The target is a DUF6314 domain-containing protein.

Target sequence: MGGNGMDRIIDIYEMMKNVRRISFQAKSLEGSSTGWNYAGKGNVVVREEGDRLYFIEEIILDNDIWYSDRKLWEFKENYIGFYRFRNGDYEKIFEFLFCDGEFMMKKEYLCSSDLYYGEMKIWDNRICLLIKVKGEKKNEVLEYTYLT

Starting minibinder sequence: SELEEQVEEYKELLNDENKAVLKEVKEELEEIEENIDEIEPKEVEELNAKALEKIVAVIKSAQGGPDARIVLNFDPDDSMLDVLLFIVRVMLRN

Folding the sequences together gives this model.
């Protein structure tokens, strides 16, 4: 390891390019009235385009509903941009900076009155994206685990 | 929205019996909404899960049976109650 964020970002790009599976969990914490508590597993098709990786995700939830999502990862010199497909286009949610062995969001994402916090953790063979949502009626944790 | 488009496609398959069941589910969900401050969060979760089960069963029936694949691209950080109300309202509107 060269000891800078650029080397780590390159390693993560290569790992993420080879992602094929996903597990998903959503949990509502104390004080939430959203009522979601679901888990699911599925597949990811990765499309590479320059410094971008598009994740096309299909997940079957434990209540027998198929849920699909589209995420975009943009690999820059000192950060990883994270986008979700919403309302007909990709919207940037986070810029993840490498700090103390982990990738943490540079700035919270504000959607209406809800605040979104994100972090990304890497293990030997998996990448975990953790998103926390806090608002007047929300206290949620979303966890996406990507496997090669 | 993508969810709305998916629900509209399922709406086209509903018969009168399907719609009657959905009207009952809608009333149940609206009662939860009206009393949300008086219902324990865990109970809300259970009531929403039961309502979703009924919605799923109706859609599967309309598509020809229990093995039908259901795709609903809801936003997982939205309120489940709001998502369910949206679904039934779209399916029942004229």
């Amino acid at each position: 390891m060269g000891g800078n964020g650029m080397d780590r970002i390159i390693d993560i790009y290569e790992m993420m390019k080879n992602v094929r599976r996903i597990s998903f969990q959503a949990k509502s914490l104390e004080g939430s009235s959203t009522g979601w508590n679901y888990a699911g597993k599925g597949n990811v098709v990765v499309r590479e385009e320059g410094d971008r990786l598009y994740f096309i995700e299909e997940i079957i939830l434990d209540n027998d509903i198929w849920y699909s999502d589209r995420k975009l990862w943009e690999f820059k010199e000192n950060y990883i941009g994270f986008y979700r497909f919403r309302n007909g286009d990709y919207e940037k949610i986070f810029e993840f900076l490498f700090c103390d062995g982990e990738f943490m969001m540079k700035k919270e994402y504000l959607c209406s009155s809800d605040l979104y916090y994100g972090e990304m953790k890497i293990w030997d063979n998996r990448i975990c994206l953790l998103i926390k949502v806090k608002g007047e009626k929300k206290n949620e944790v979303l966890e996406y685990t990507y496997l090669t | 929205s993508e969810l709305e488009e998916q629900v509209e496609e399922y709406k086209e398959l509903l018969n009168d019996e399907n719609k009657a069941v959905l009207k009952e589910v809608k009333e149940e969900l609206e009662e939860i909404e009206e009393n949300i401050d008086e219902i324990e969060p865990k109970e809300v979760e259970e009531l929403n899960a039961k309502a979703l089960e009924k919605i799923v069963a109706v859609i599967k029936s309309a598509q020809g049976g229990p093995d039908a694949r259901i795709v609903l691209n809801f936003d997982p950080d939205d309120s489940m109650l709001d998502v369910l109300l949206f679904i039934v309202r779209v399916m029942l509107r004229n």

All structures and binding effects here are computed predictions, not measurements.

## Trial 1

Are the binder substitutions L to F at position 72 and P to K at position 76 likely to strengthen binding?

No, they probably weaken it greatly. Originally, L72 rests on target I65, and P76 on target F24 and Y67. The variant cannot be placed reliably; lysine may suit that aromatic patch poorly, though either substitution could be responsible. The starting design remains the parent sequence, which only an improvement replaces.

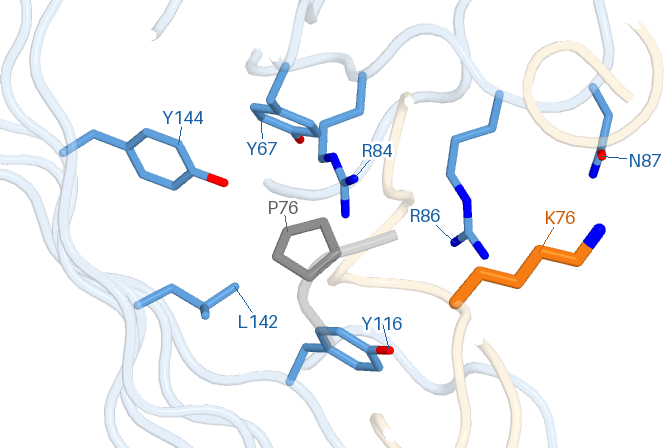
P to K at position 76, overlaid on the parent's pose near target Y67 and L142, with the old side chain gray, the new orange and target residues blue. Each close-up shows one of several predicted models, with close polar atoms joined by dashes; the description keeps to bonds found in a majority of the models.

## Trial 2

What's the binding outcome of N to R at position 73 and M to W at position 80?

A predicted reduction. Position 73 trades hydrogen bonds with target S68 for a salt bridge to target D69 and a bond to target F85's backbone. Tryptophan, perhaps too bulky, still touches target W36 but loses methionine's contacts with target T34, G35 and Y38.

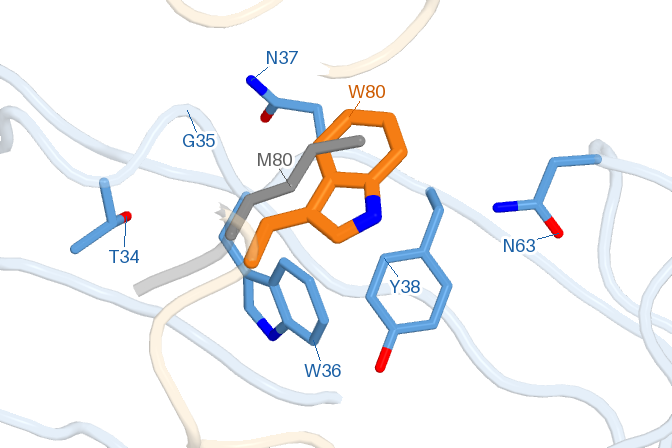
M to W at position 80, beside target T34, G35 and W36.

## Trial 3

Is binding better, worse or tied with L to V at position 72, D to E at 75, D to V at 77 and M to L at 80?

Worse, as modelled. V72 adds backbone pairing with target S68, but position 75 loses its salt bridge to target R84, and V77 cannot hydrogen-bond to target Y116. L80 also covers less of the target loop. Together these losses may outweigh the gains.

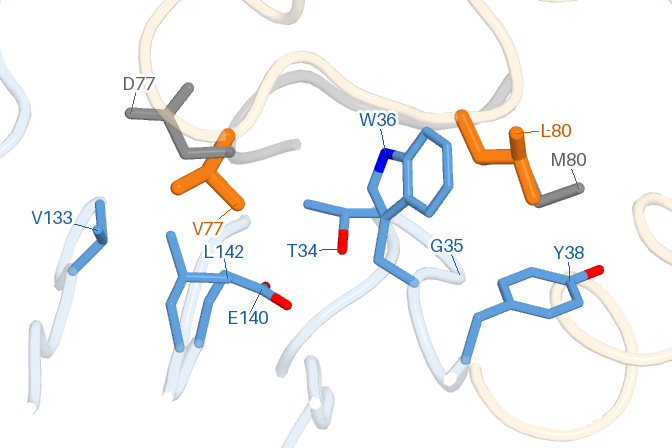
D to V at position 77 and M to L at 80, near target W36, V133 and L142.

## Trial 4

Do V to A at position 56, R to A at 69, D to L at 77 and D to N at 78 impair binding?

Yes, predicted binding is severely impaired. No dependable complex emerges. Plausibly, the new side chains sacrifice V56's packing against target I65, R69's salt bridge to target E58 and D77's hydrogen bond to target Y116.

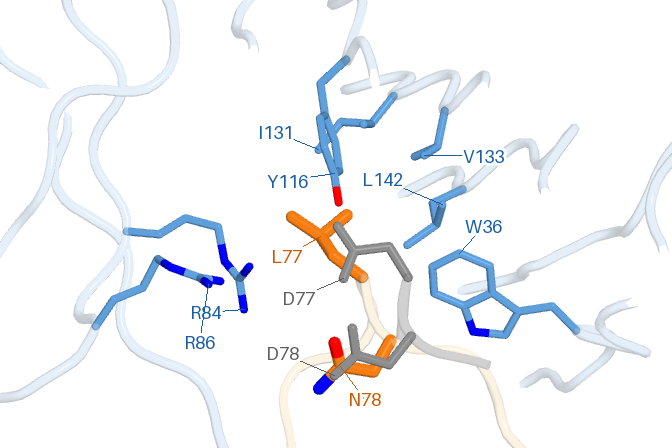
D to L at position 77 and D to N at 78, near target W36 and Y116.

## Trial 5

If we change L to R at position 52, N to A at 73, M to R at 80 and L to I at 81, do we lose affinity?

Yes, predicted affinity falls sharply. L52 and M80 lay against target I65 and W36 respectively, where burying a charge could be costly. The variant's placement is too uncertain to confirm this.

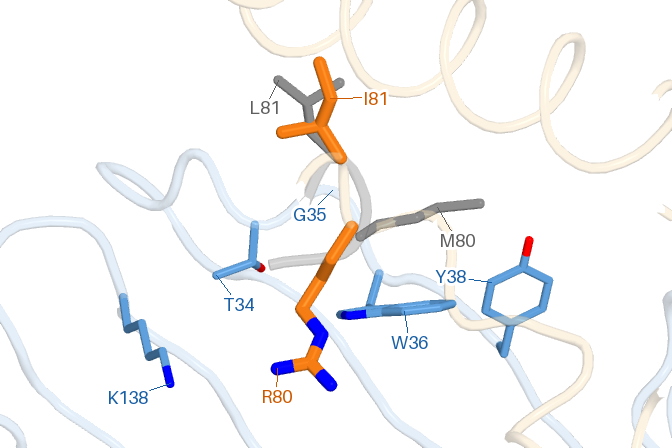
M to R at position 80 and L to I at 81, overlaid on the parent's pose near target T34 and W36.

## Trial 6

What's the verdict on K to H at position 60 and P to N at position 76?

Unfavourable, with much weaker predicted binding. No trustworthy pose is available. Mostly uncharged histidine would probably forfeit K60's salt bridge to target D64, while asparagine lacks the rigid, nonpolar ring that P76 sets against target F24 and Y67.

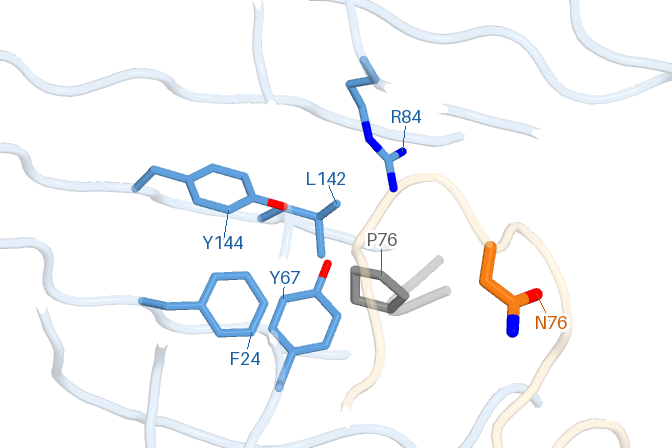
P to N at position 76, overlaid on the parent's pose near target F24 and Y67.

## Trial 7

Is S to D at position 79 likely to strengthen binding?

Yes, likely. Both residues sit in a loop against target T34, so that contact does not explain the gain. Binder P41 newly meets target S33, possibly reflecting a small shift in fit. This variant becomes the parent sequence.

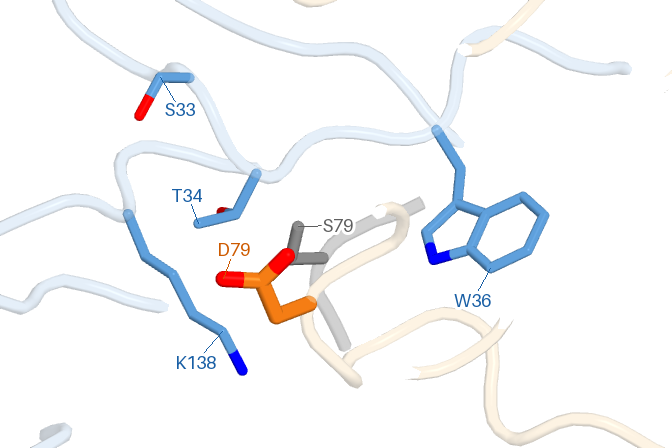
S to D at position 79, near target T34 and K138.

## Trial 8

What's the binding outcome of R to K at position 69, I to V at 70, V to E at 71 and D to E at 77?

A predicted improvement. K69 and V70 preserve contacts with target W66, which E71 now only grazes. E77 keeps aspartate's links to target R84, Y116 and K138, and its longer chain reaches target L142. That reach may help, although no substitution is isolated. All four carry forward.

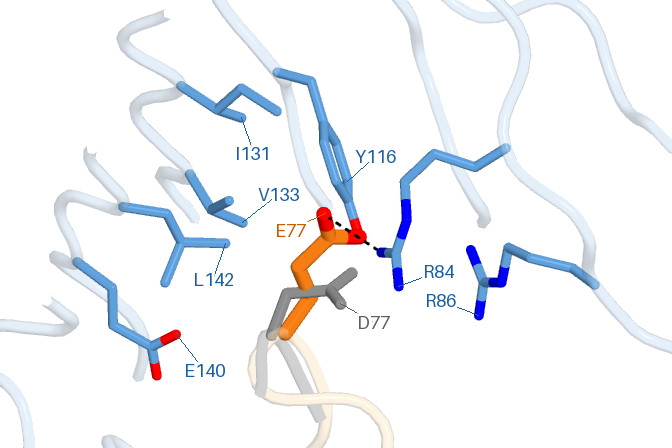
D to E at position 77, among target R84, Y116 and L142.

## Trial 9

Is binding better, worse or tied with L to V at position 52, K to E at 60, P to A at 76 and E to H at 77?

Far worse, by prediction. With no reliable structure, the reasons are conjecture: E60 could repel target D64, H77 removes an acidic partner of target R84, and V52 and A76 offer less nonpolar surface.

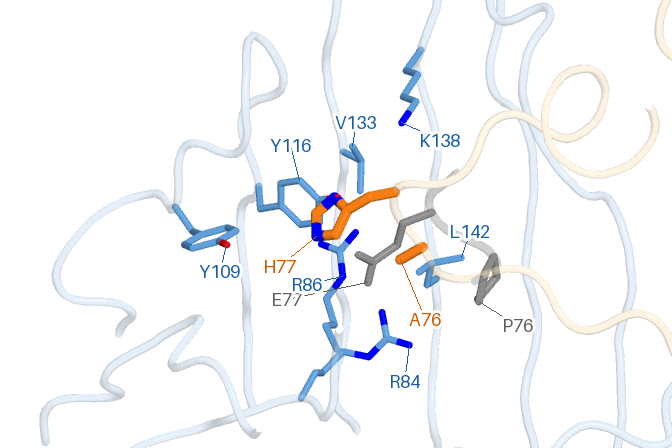
E to H at position 77 and P to A at 76, overlaid on the parent's pose near target R84 and Y116.

## Trial 10

Does K to R at position 69 impair binding?

No; predicted binding is left about the same. Arginine stays against target W66 and adds a salt bridge to target E58. Meanwhile, binder P41 and V44 lose touch with the target loop around S33, perhaps offsetting that gain. The parent sequence keeps K69.

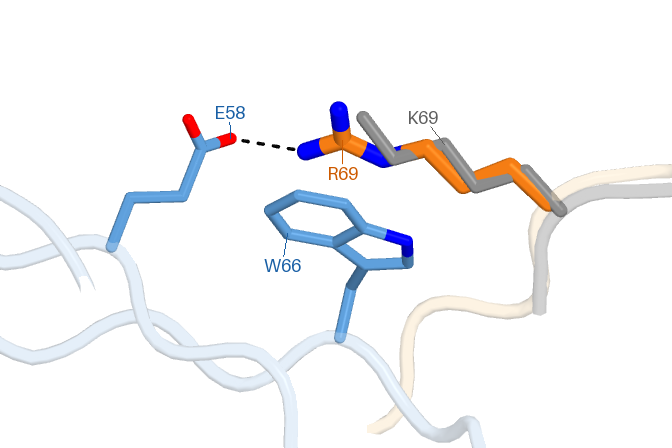
K to R at position 69, beside target E58 and W66.

## Trial 11

If we change L to Y at position 72 and M to V at position 80, do we lose affinity?

Yes, computed affinity falls steeply. Both positions retain their contacts, including backbone hydrogen bonds to target W66 and T34. Binder P41 and V44 leave the target loop, but that was tolerated in trial 10, so the contacts leave this drop unexplained.

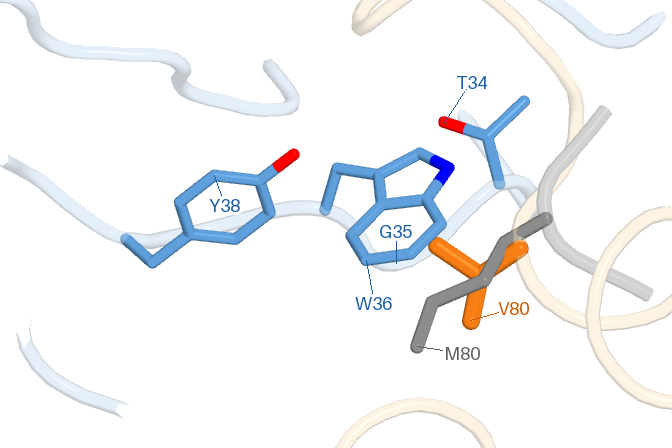
M to V at position 80, beside target T34, G35 and W36.

## Trial 12

What's the verdict on L to F at position 52, K to R at 60, V to L at 70 and F to L at 74?

Neutral, with predicted binding essentially unchanged. F52 still meets target I65 and L74 still meets target W36, while R60 swaps the salt bridge for hydrogen bonds to the target's N63 and D64 backbone. Preserving each side chain's character may explain the tolerance. None carries forward.

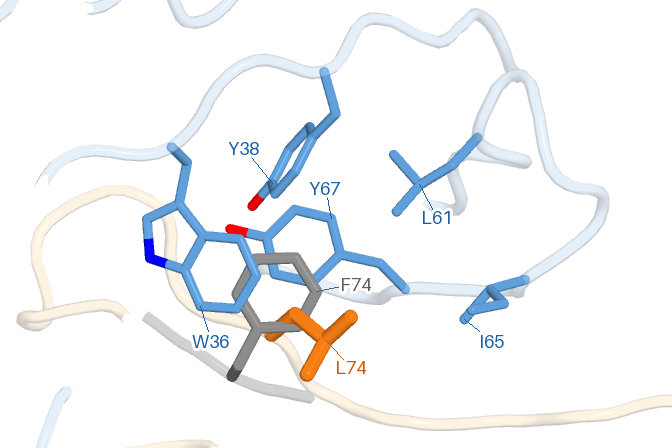
F to L at position 74, among target W36, L61 and I65.

## Trial 13

Are E to R at position 45 and K to R at position 69 likely to strengthen binding?

Yes, likely. In the third helix, E45 hydrogen-bonded to target S28 and N37; R45 instead lies along target S28 and S33 and bonds to target S32's backbone. R69 again pairs with target E58, but was neutral alone, which points to R45 or the combination. Both enter the parent sequence.

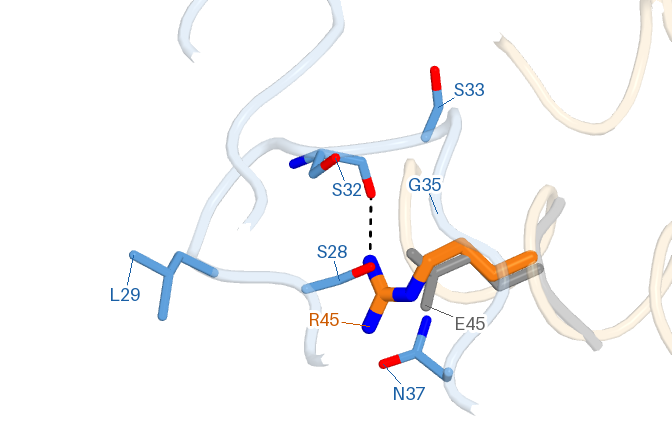
E to R at position 45, beside target S28, S32 and S33.

## Trial 14

What's the binding outcome of M to S at position 80?

A computed reduction. At the start of the fourth helix, serine keeps the backbone bond to target T34 and adds another hydrogen bond there, but no longer covers target G35. Methionine's long, nonpolar chain appears worth more than the extra bond.

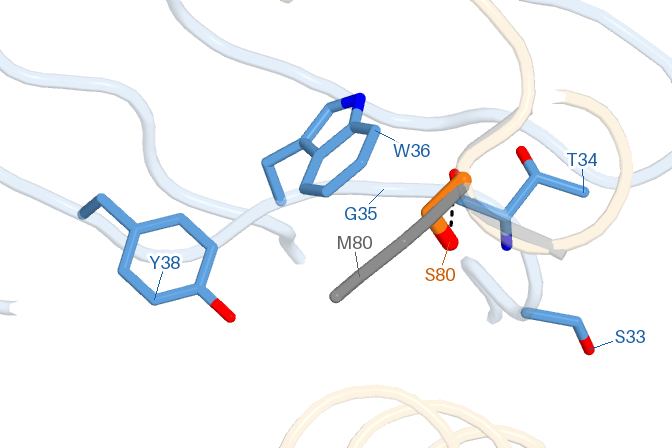
M to S at position 80, beside target T34, G35 and W36.

## Trial 15

Is binding better, worse or tied with I to Q at position 36, D to E at 37, R to L at 69 and D to K at 79?

Worse, as modelled. Positions 36 and 37 give up their packing and salt bridge with target K137, and L69 cannot pair with target E58. Position 79 moves from target T34 to target K138, bringing like charges together. Poorer charge matching may be the common cause.

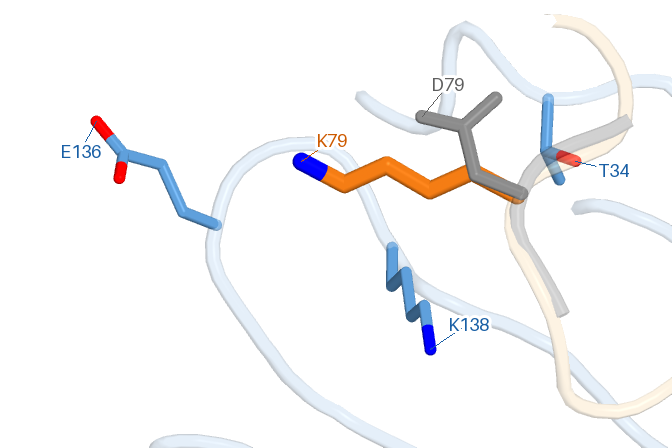
D to K at position 79, near target T34 and K138.

## Trial 16

Do E to D at position 2, D to P at 37, A to I at 49 and F to Y at 74 impair binding?

Yes, predicted binding is greatly impaired. D2 keeps the salt bridge to target R70, position 49 still only brushes target Y38, and Y74 stays against target W36 and L61. Proline loses the bridge to target K137 and may distort the second helix; burying tyrosine's hydroxyl could also be costly.

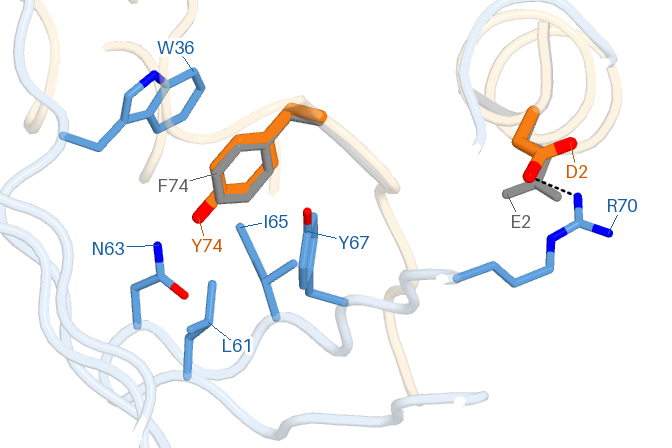
F to Y at position 74 and E to D at 2, with target W36, L61 and R70.

## What this target wants

The best predicted design is that of trial 13, far ahead of the start, with R45, V70, E71, E77 and D79.

Final sequence: SELEEQVEEYKELLNDENKAVLKEVKEELEEIEENIDEIEPKEVRELNAKALEKIVAVIKSAQGGPDARVELNFDPEDDMLDVLLFIVRVMLRN

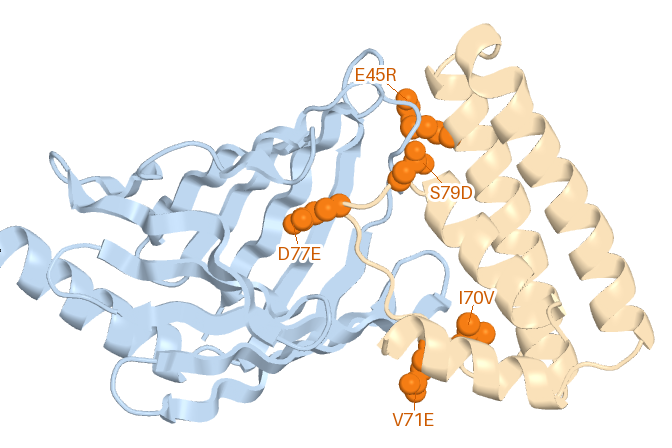
The final complex, with the target pale blue, the binder pale orange and side chains that differ from the start as orange spheres.

The predictions favour a binder strand at positions 70 to 72 that pairs with the backbone of target W66. Around it, nonpolar residues at 52, 56, 72 and 74 cover target I65, W36 and L61. Some exchange at 52 and 74 is tolerated, but variants with an aromatic residue at 72 or without proline at 76 fare much worse, always alongside other substitutions. At 80, methionine is favoured against target G35 and W36; every replacement accompanies weaker predicted binding, though only serine is tested alone.

For charge, the predictions favour acids at binder positions 75 and 77 facing target R84 and R86, and aspartate at 79. They also favour R45 along the target loop at S32 and S33, with binder D37, K60 and R69 opposite target K137, D64 and E58. They argue against putting charges on the nonpolar patches, stripping several polar partners at once, or assuming that an extra salt bridge or hydrogen bond must help.